The target is the pleckstrin homology (PH) domain of human Ras GTPase-activating protein 4B. The site is a surface of beta strands with neighbouring loops and the edge of a helix, mixing nonpolar and charged side chains.

Target sequence: PPVKEGPLFIHRTKGKGPLMSSSFKKLYFSLTTEALSFAKTPSSKKSALIKLANIRAAEKVEEKSFGGSHVMQVIYTDDAGRPQTAYLQCKCVNELNQWLSALRKVSI

The binder is a 116-residue nanobody (VHH) that starts as: QLQLVESGGGLVQAGGSLRLSCTASGSTNYMGWFRQGPGKEREFVAVIYRVRGLIYYVDSVKGRFTISRDNAKNTLYLQMNSLKSEDTAVYYCAAESLENLGKVYWGKGTRVTVSS

Modelled complex:
């Protein structure tokens, strides 16, 4: 069972430029002891976005950078060892704190 | 909007050193170096993140290149030592603006040629 799940807005950068051309996109995320996974809906088959073993940092982003948005950055390595950043936006500060706590509990 | 200006490229003999600089016109979440050699795709070289000062290098430059940053000057550096002919490339500075996260900006590049 997931440690935490729910809707988040994601923007992810790859070393070659923006993945999926992108602004923040709403997806349903599921955090387990193995990975942070996502799907379009809660009932859809989930794809693993980030293996927990590859997470290097999860930190709150300075709110003024997003005009008061509740955003965390997750820095991780991809399968080729290249650094990547995912930005995950929450509905409120309580959700942000809960997600950060969950991520830190299951990863380094 | 975010402007990145590289400098420090040039011709150098193998085994030599060069120091590249990149000045950003605004605050950045991360800054890094990419390079494109003759007939090759642009490849990742090194990056430094604002968060916790995390630093990553491509394996081929580990131990030879050092990335650093002067936050007061909004300037990124790449110290390149023990240069090899395969390091010949146009080196590009890249950065993500703090005011427009998710959007990566690129400089025009600075040429590095390593002769034997």
């Amino acid at each position: 069972p997931p440690v935490k799940e729910g809707p988040l807005f994601i923007h992810r950068t790859k070393g070659k430029g923006p993945l999926m051309s992108s602004s923040f996109k709403k997806l349903y995320f599921s955090l387990t002891t193995e990975a942070l996974s996502f799907a379009k809906t809660p009932s859809s088959k989930k794809s693993a976005l980030i293996k927990l073993a590859n997470i290097r940092a999860a930190e709150k982003v300075e709110e003024k950078s997003f005009g008061g948005s509740h955003v965390m950055q997750v820095i991780y390595t991809d399968d080729a060892g290249r650094p990547q950043t995912a930005y995950l936006q929450c509905k409120c500060v309580n959700e942000l704190n809960q997600w950060l706590s969950a991520l830190r509990k299951v990863s380094i | 909007q975010l402007q990145l200006v590289e400098s420090g490229g040039g011709l150098v003999q193998a085994g030599g050193s060069l120091r590249l600089s990149c000045t950003a016109s605004g605050s950045t979440n991360y800054m890094g170096w990419f390079r494109q050699g003759p007939g090759k795709e642009r490849e990742f070289v090194a990056v430094i993140y604002r968060v916790r000062g995390l630093i990553y290098y491509v394996d081929s430059v580990k131990g030879r290149f050092t990335i650093s940053r002067d936050n007061a000057k909004n300037t990124l550096y790449l110290q390149m030592n023990s240069l090899k002919s395969e390091d010949t490339a146009v080196y590009y500075c890249a950065a993500e603006s703090l005011e427009n996260l998710g959007k990566v900006y690129w400089g025009k590049g600075t040429r590095v040629t390593v002769s034997s």

Numbering runs sequentially along each chain and follows no antibody scheme. The structures and binding effects here are inferred by computation, not observed. Each round edits the working design, meaning the best so far, and is compared with it.

## Round 1: R52N+L101Y

Computed for R52N+L101Y: weaker binding to the target. Binder R52 starts in a salt bridge with target E59, and binder L101 rests against target S65, F66 and Y87. The variant has no reliable pose. Losing the charge pair or crowding in a tyrosine could each be responsible, and neither edit is kept.

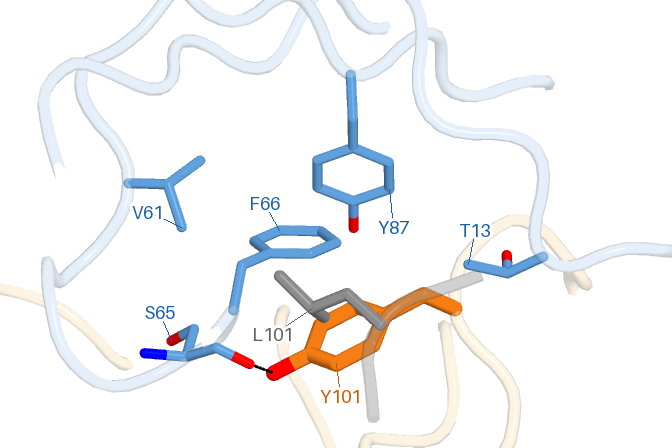
L101Y near target V61, S65, F66 and Y87, with the old side chain gray, the new one orange and target residues blue. These views use one predicted model apiece and draw its polar contacts as dashes; a bond that most other predictions lack is treated as absent in the text.

## Round 2: Y56F+V104S

The predicted effect of Y56F+V104S on affinity is strongly beneficial. Binder Y56 lies against target R56 and P83; phenylalanine keeps both and adds target I75 and T77. Without its hydroxyl, the ring may settle better on this largely nonpolar patch. Binder V104 has no steady contact, whereas serine grazes target P18 and L19. Credit cannot be divided, and both edits enter the working design.

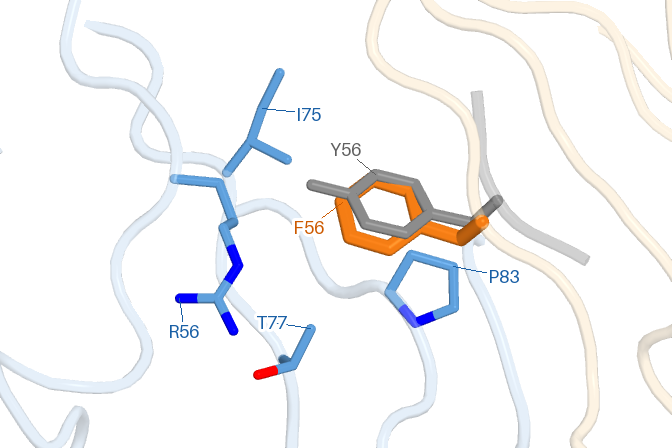
Y56F with target R56, I75, T77 and P83.

## Round 3: E96W+S104V

With E96W+S104V, binding is predicted to weaken greatly. Binder E96 touches target Y87 and hydrogen bonds to it, while binder S104 brushes target P18 and L19. The variant cannot be placed confidently. Bulky tryptophan cannot accept a hydrogen bond as glutamate does, a plausible cause, though the return to valine may contribute. Both edits are dropped.

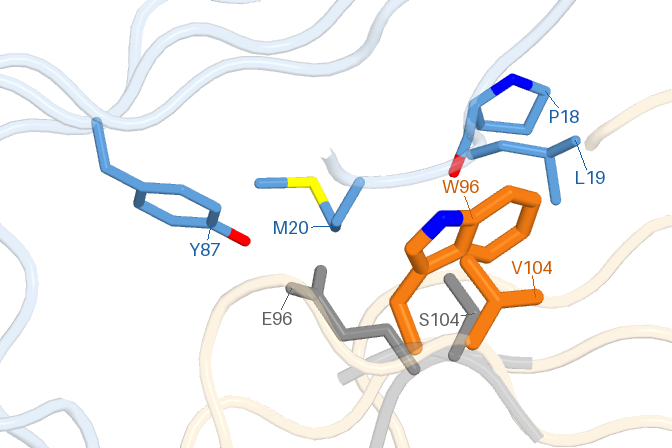
E96W+S104V laid onto the earlier pose, with target P18, L19, M20 and Y87.

## Round 4: V51N

Computed for V51N: much weaker binding. Binder V51 sits against target E59 and I75, and with asparagine no dependable pose emerges. A polar amide probably pays to shed its water beside isoleucine and gains little in return. Valine stays.

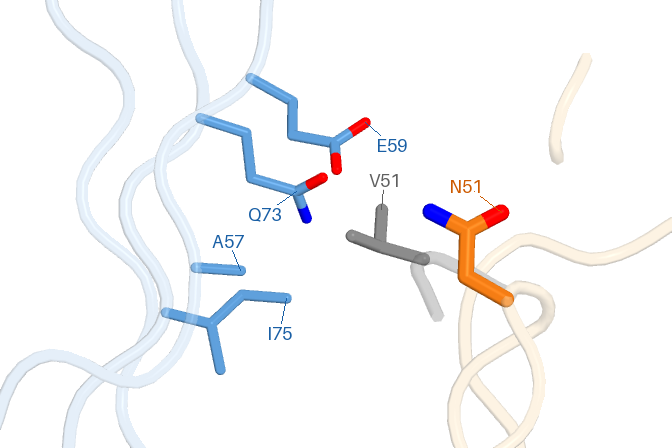
V51N laid onto the earlier pose, with target A57, E59, Q73 and I75.

## Round 5: L54I

No real effect on affinity is expected from L54I. Binder L54 contacts target R56 and I75, while isoleucine reaches only the former. Elsewhere, binder F44 gains target R82 and binder Y49 loses target P83. An equally large nonpolar side chain seems an adequate substitute, but leucine is retained.

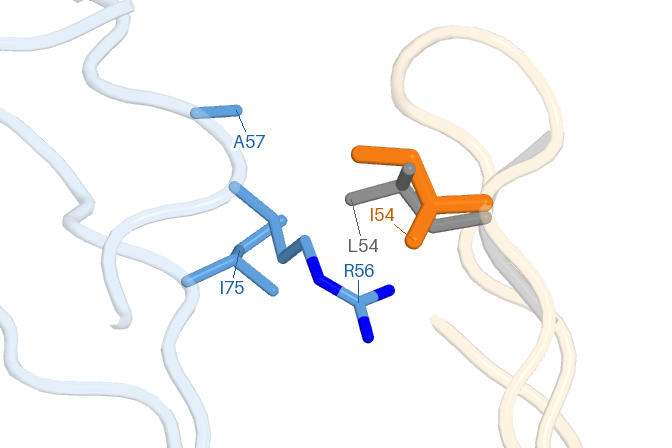
L54I beside target R56, A57 and I75.

## Round 6: Y49F+R52W

With Y49F+R52W, modelled binding weakens sharply. Binder Y49 lies on target I75 and P83 and hydrogen bonds to target T85; binder R52 pairs with target E59. The edits remove both the hydroxyl and the positive charge, and add a bulky indole. With no trustworthy pose, the cause stays unresolved, and the pair is discarded.

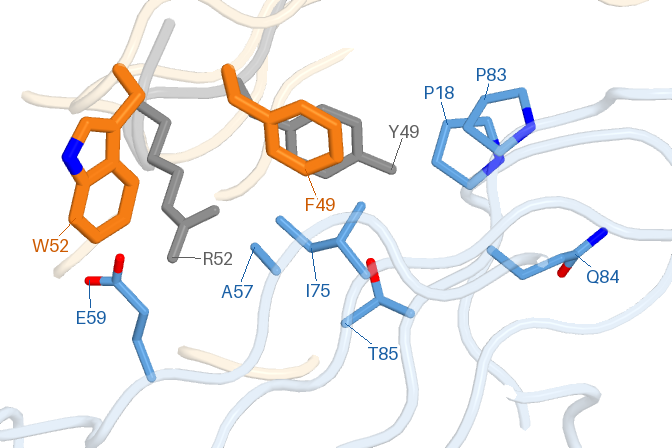
Y49F+R52W laid onto the earlier pose, with target E59, I75, P83 and T85.

## Round 7: V51K+E96Y

Computed for V51K+E96Y: far weaker binding. Lysine puts a long, charged side chain where binder V51 meets target E59 and I75. Tyrosine replaces the binder carboxylate that bonds to target Y87. Either could disrupt the fit, but the new contacts are too uncertain to read. The working design stands.

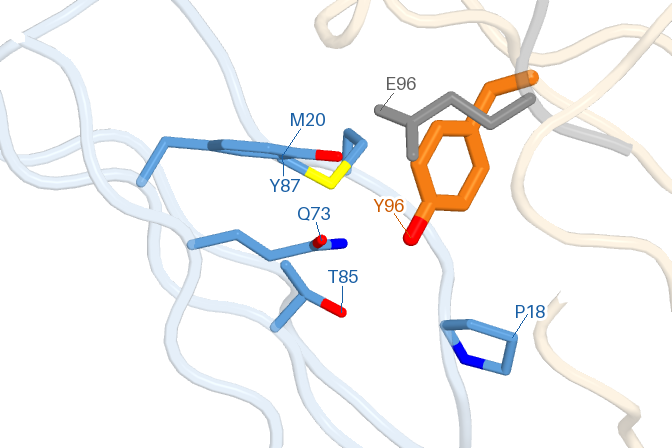
E96Y laid onto the earlier pose, with target Q73, T85 and Y87.

## Round 8: N100Q+S104L

The expected effect of N100Q+S104L on affinity is negligible. Binder position 100 only skims target S65 with either amide, and leucine gives up the faint contact of binder S104 with target P18 and L19. Serine thus seems dispensable, which hints, without proof, that Y56F matters more in round 2. Neither edit is carried forward.

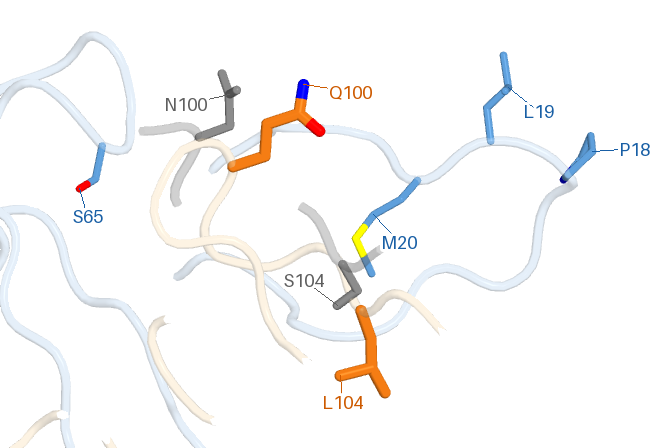
N100Q+S104L with target P18, L19, M20 and S65.

## Round 9: R50I

With R50I, predicted binding holds steady. Neither side chain makes a lasting contact with the target, which probably explains why so different a residue is tolerated. Binder R52 comes near the like-charged target R104, and binder Y49 loses target P83, at no evident net cost. The binder keeps R50.

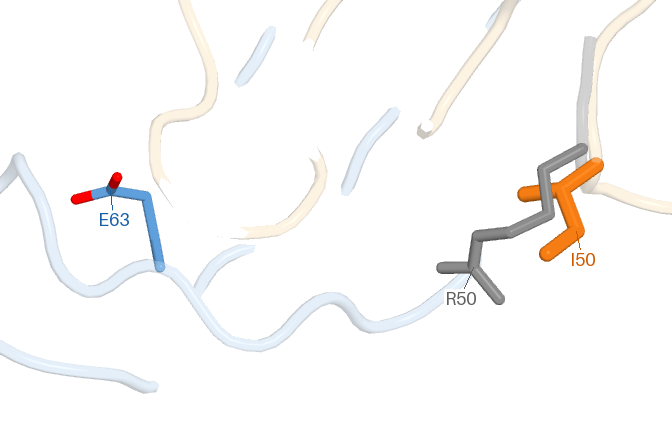
R50I shown with target E63.

## Round 10: Y30N+E99G

Computed for Y30N+E99G: essentially unaltered binding. Binder Y30 rests on target P18 and hydrogen bonds to its backbone; asparagine bonds instead to target Q73 and Y87. Binder position 99 trades a glancing contact with target S65 for one with target K64. Binder F34 also gains target M20, and binder F44 and V47 gain target P18. Gains may offset losses, and the edits are left behind.

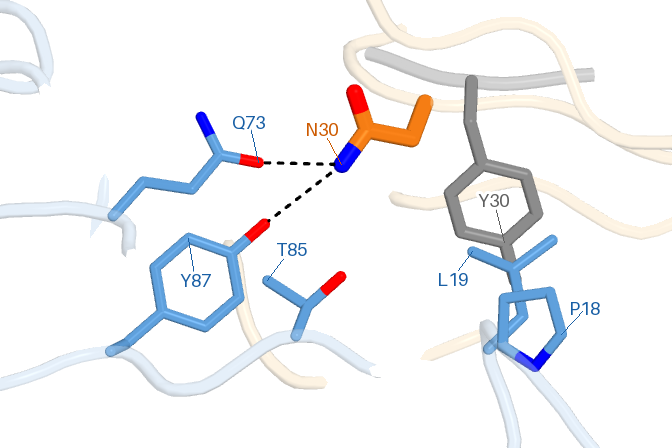
Y30N with target P18, L19, Q73 and Y87.

## Round 11: Y49V

The predicted effect of Y49V on affinity is severely detrimental. Binder Y49 spans target I75, P83 and T85, and the valine variant finds no convincing pose. Valine is nonpolar but probably too short to cover the surface that the ring does, and it has no hydroxyl. This lone edit points to the importance of the tyrosine, which stays.

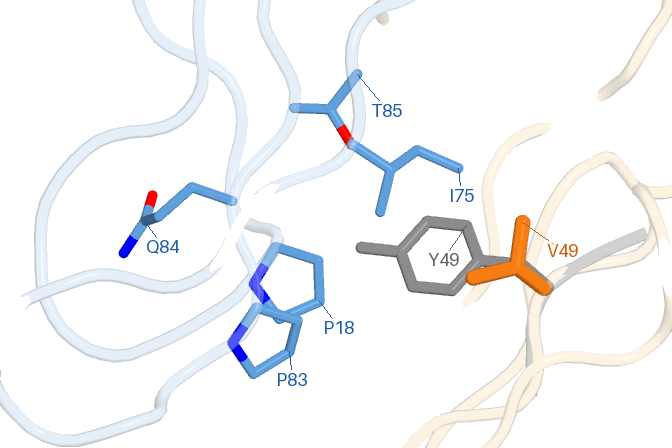
Y49V laid onto the earlier pose, with target I75, P83 and T85.

## Round 12: Y49T+R52V

With Y49T+R52V, binding is computed to fall steeply, and the pose becomes uncertain. Threonine has a hydroxyl but presumably lacks the reach of binder Y49 across target I75, P83 and T85. Valine cannot replace the salt bridge from binder R52 to target E59. Round 11 suggests that losing the ring could suffice. Neither edit is adopted.

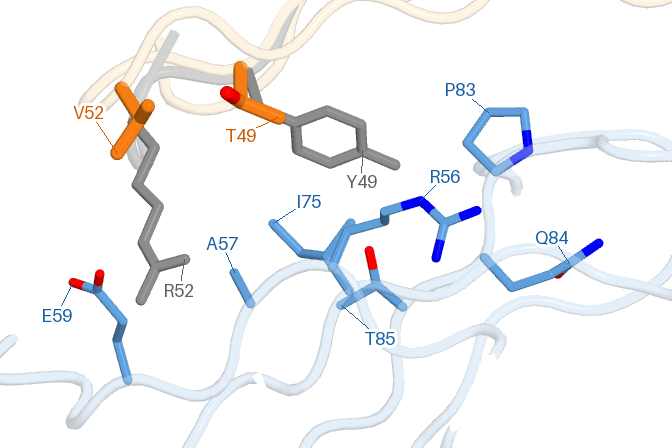
Y49T+R52V laid onto the earlier pose, with target E59, I75, P83 and T85.

## Round 13: R52G+F56Y

Computed for R52G+F56Y: much weaker binding to the target. Glycine removes the binder side chain that pairs with target E59 and loosens the backbone. Tyrosine returns a hydroxyl to the ring lying on target R56, I75, T77 and P83. Both may hurt, though no reliable pose shows how. The working design is unchanged.

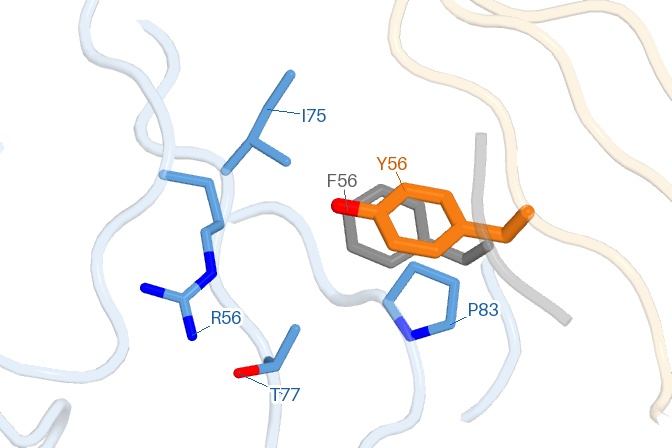
F56Y with target R56, I75, T77 and P83.

## Round 14: Y30M

The modelled effect of Y30M on affinity is beneficial. Methionine gives up the hydrogen bond from binder Y30 to the backbone of target P18, but lies against both P18 and its neighbour L19. Binder F44 gains target P18, and binder S104 settles against target L19. A flexible nonpolar chain seems to suit this proline and leucine pair.

Binder Y49 also loses its hydrogen bond to target T85, suggesting that its ring matters more than that bond. Y30M joins the working design.

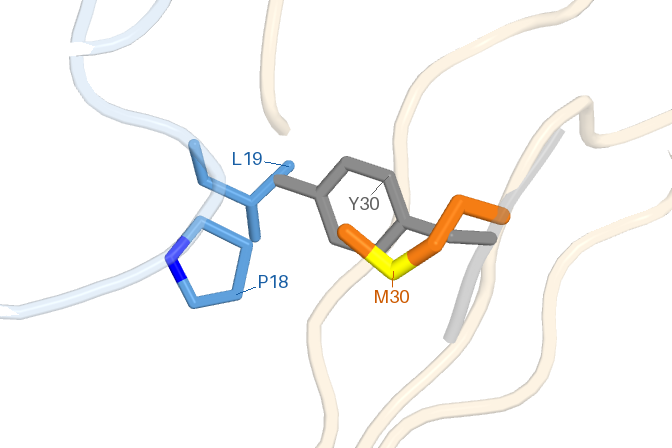
Y30M beside target P18 and L19.

## Round 15: R52I

With R52I, binding is predicted to weaken. Binder R52 now touches target A57 and forms its salt bridge with target E59, despite the positive target R104 nearby. Isoleucine hardly reaches target A57 or E59, and binder N29 loses a hydrogen bond to target Q73. The charge pair and reach of arginine apparently outweigh any repulsion, and it is retained.

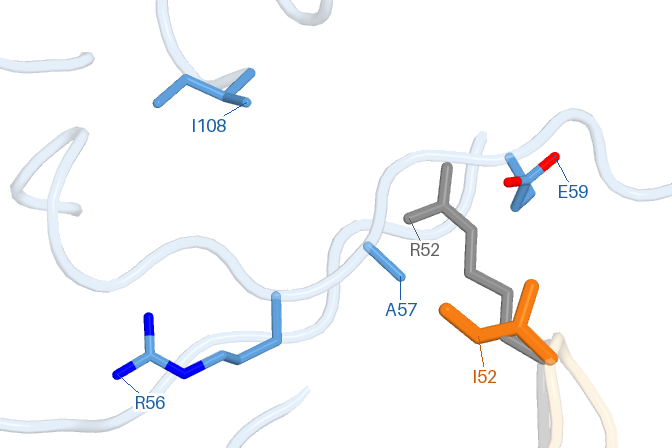
R52I with target R56, A57, E59 and I108.

## Round 16: L98N

Computed for L98N: about the same binding. Binder L98 leans on target E63, while asparagine only brushes target E63 and S65. Leucine against a charged loop residue probably contributes little, so little is lost when that contact fades. The edit is not taken up.

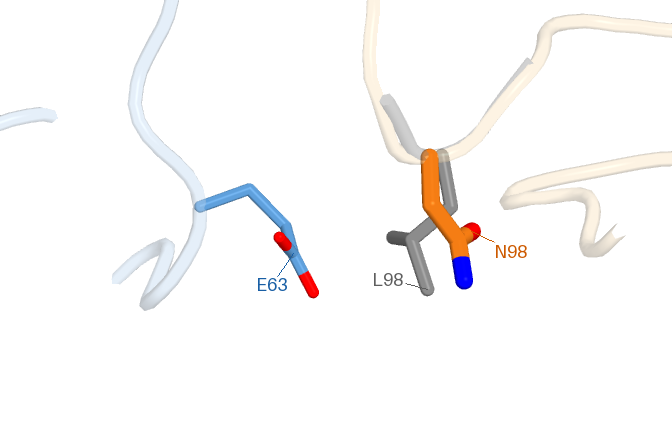
L98N beside target E63.

## Round 17: V51L

No appreciable effect on affinity is expected from V51L. Leucine keeps the contacts of binder V51 with target E59 and I75 and adds target A57 and Q73, yet the wider contact brings no advantage. Set beside V51N, this suggests that nonpolar character matters more here than exact size. Valine remains.

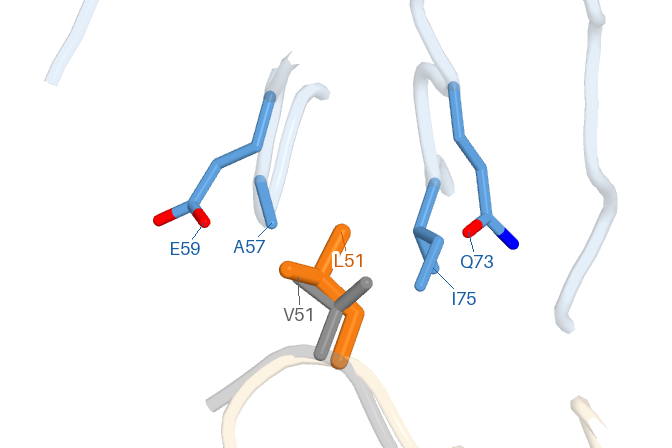
V51L with target A57, E59, Q73 and I75.

## Round 18: L54K

With L54K, modelled binding weakens. Binder L54 rests on target R56 and I75. Lysine instead hydrogen bonds to the backbone of target R56 and touches target A57, which binder R52 loses. Since L54I also gives up target I75 without penalty, a likelier cause is the positive charge placed beside target R56. Leucine stays.

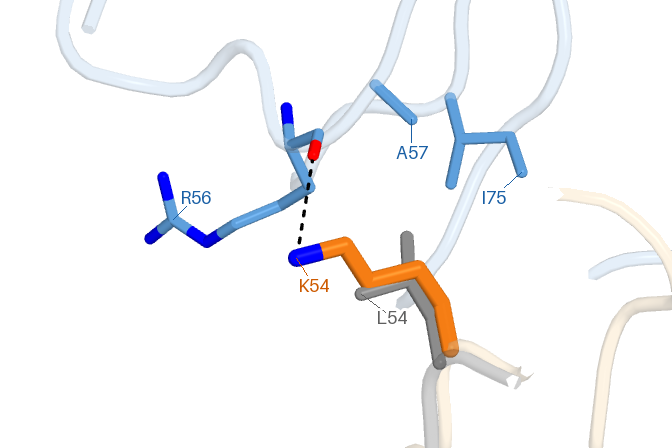
L54K beside target R56, A57 and I75.

## Round 19: F56K

Computed for F56K: far weaker binding. Binder F56 covers target R56, I75, T77 and P83, and the lysine variant has no well-defined pose. It probably suffers twice, losing a flat nonpolar surface and bringing a positive charge toward the target arginine. The edit is rejected.

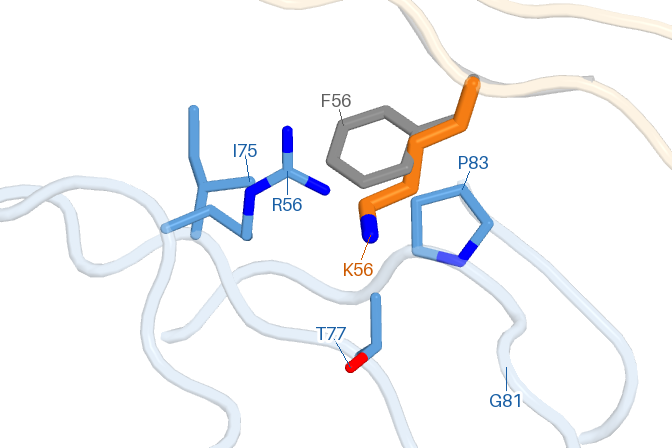
F56K laid onto the earlier pose, with target R56, I75, T77 and P83.

## The resulting design

The best design overall carries Y30M+Y56F+V104S. It is predicted to bind far better than the starting nanobody, and its interface is modelled with confidence.

Final sequence: QLQLVESGGGLVQAGGSLRLSCTASGSTNMMGWFRQGPGKEREFVAVIYRVRGLIFYVDSVKGRFTISRDNAKNTLYLQMNSLKSEDTAVYYCAAESLENLGKSYWGKGTRVTVSS

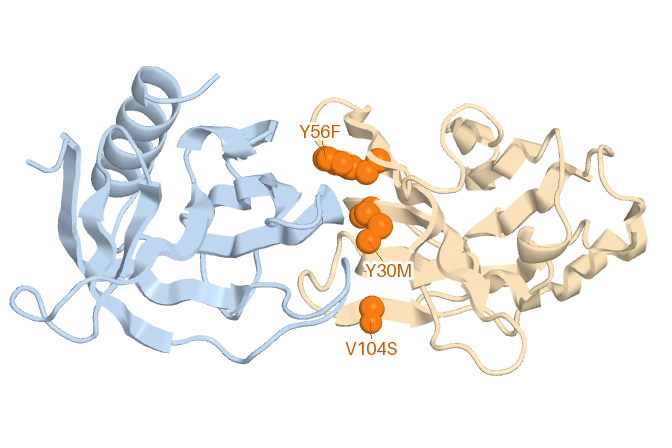
The whole final complex, with the target pale blue, the binder pale orange and the side chains changed by Y30M+Y56F+V104S as orange spheres.

## What this target wants from a binder

The predictions favor nonpolar cover for the strand surface around target I75 and P83. On the binder, this means aromatic rings at Y49 and F56, valine or leucine at 51, and leucine or isoleucine at 54. At the target loop bearing P18 and L19, they favor methionine over tyrosine at binder position 30.

Among polar contacts, the best supported is the salt bridge from binder R52 to target E59. Binder N29 and E96 hydrogen bond to target Y87, and binder L101 lies against it. These look worth keeping, although N29 is never edited and the other two change only alongside other edits. Binder positions 50, 98, 99, 100 and 104 appear more tolerant.

The predictions argue against shrinking binder Y49, putting a polar side chain at binder 51, removing the arginine at binder 52, or placing lysine at binder 54 or 56, where it faces target R56.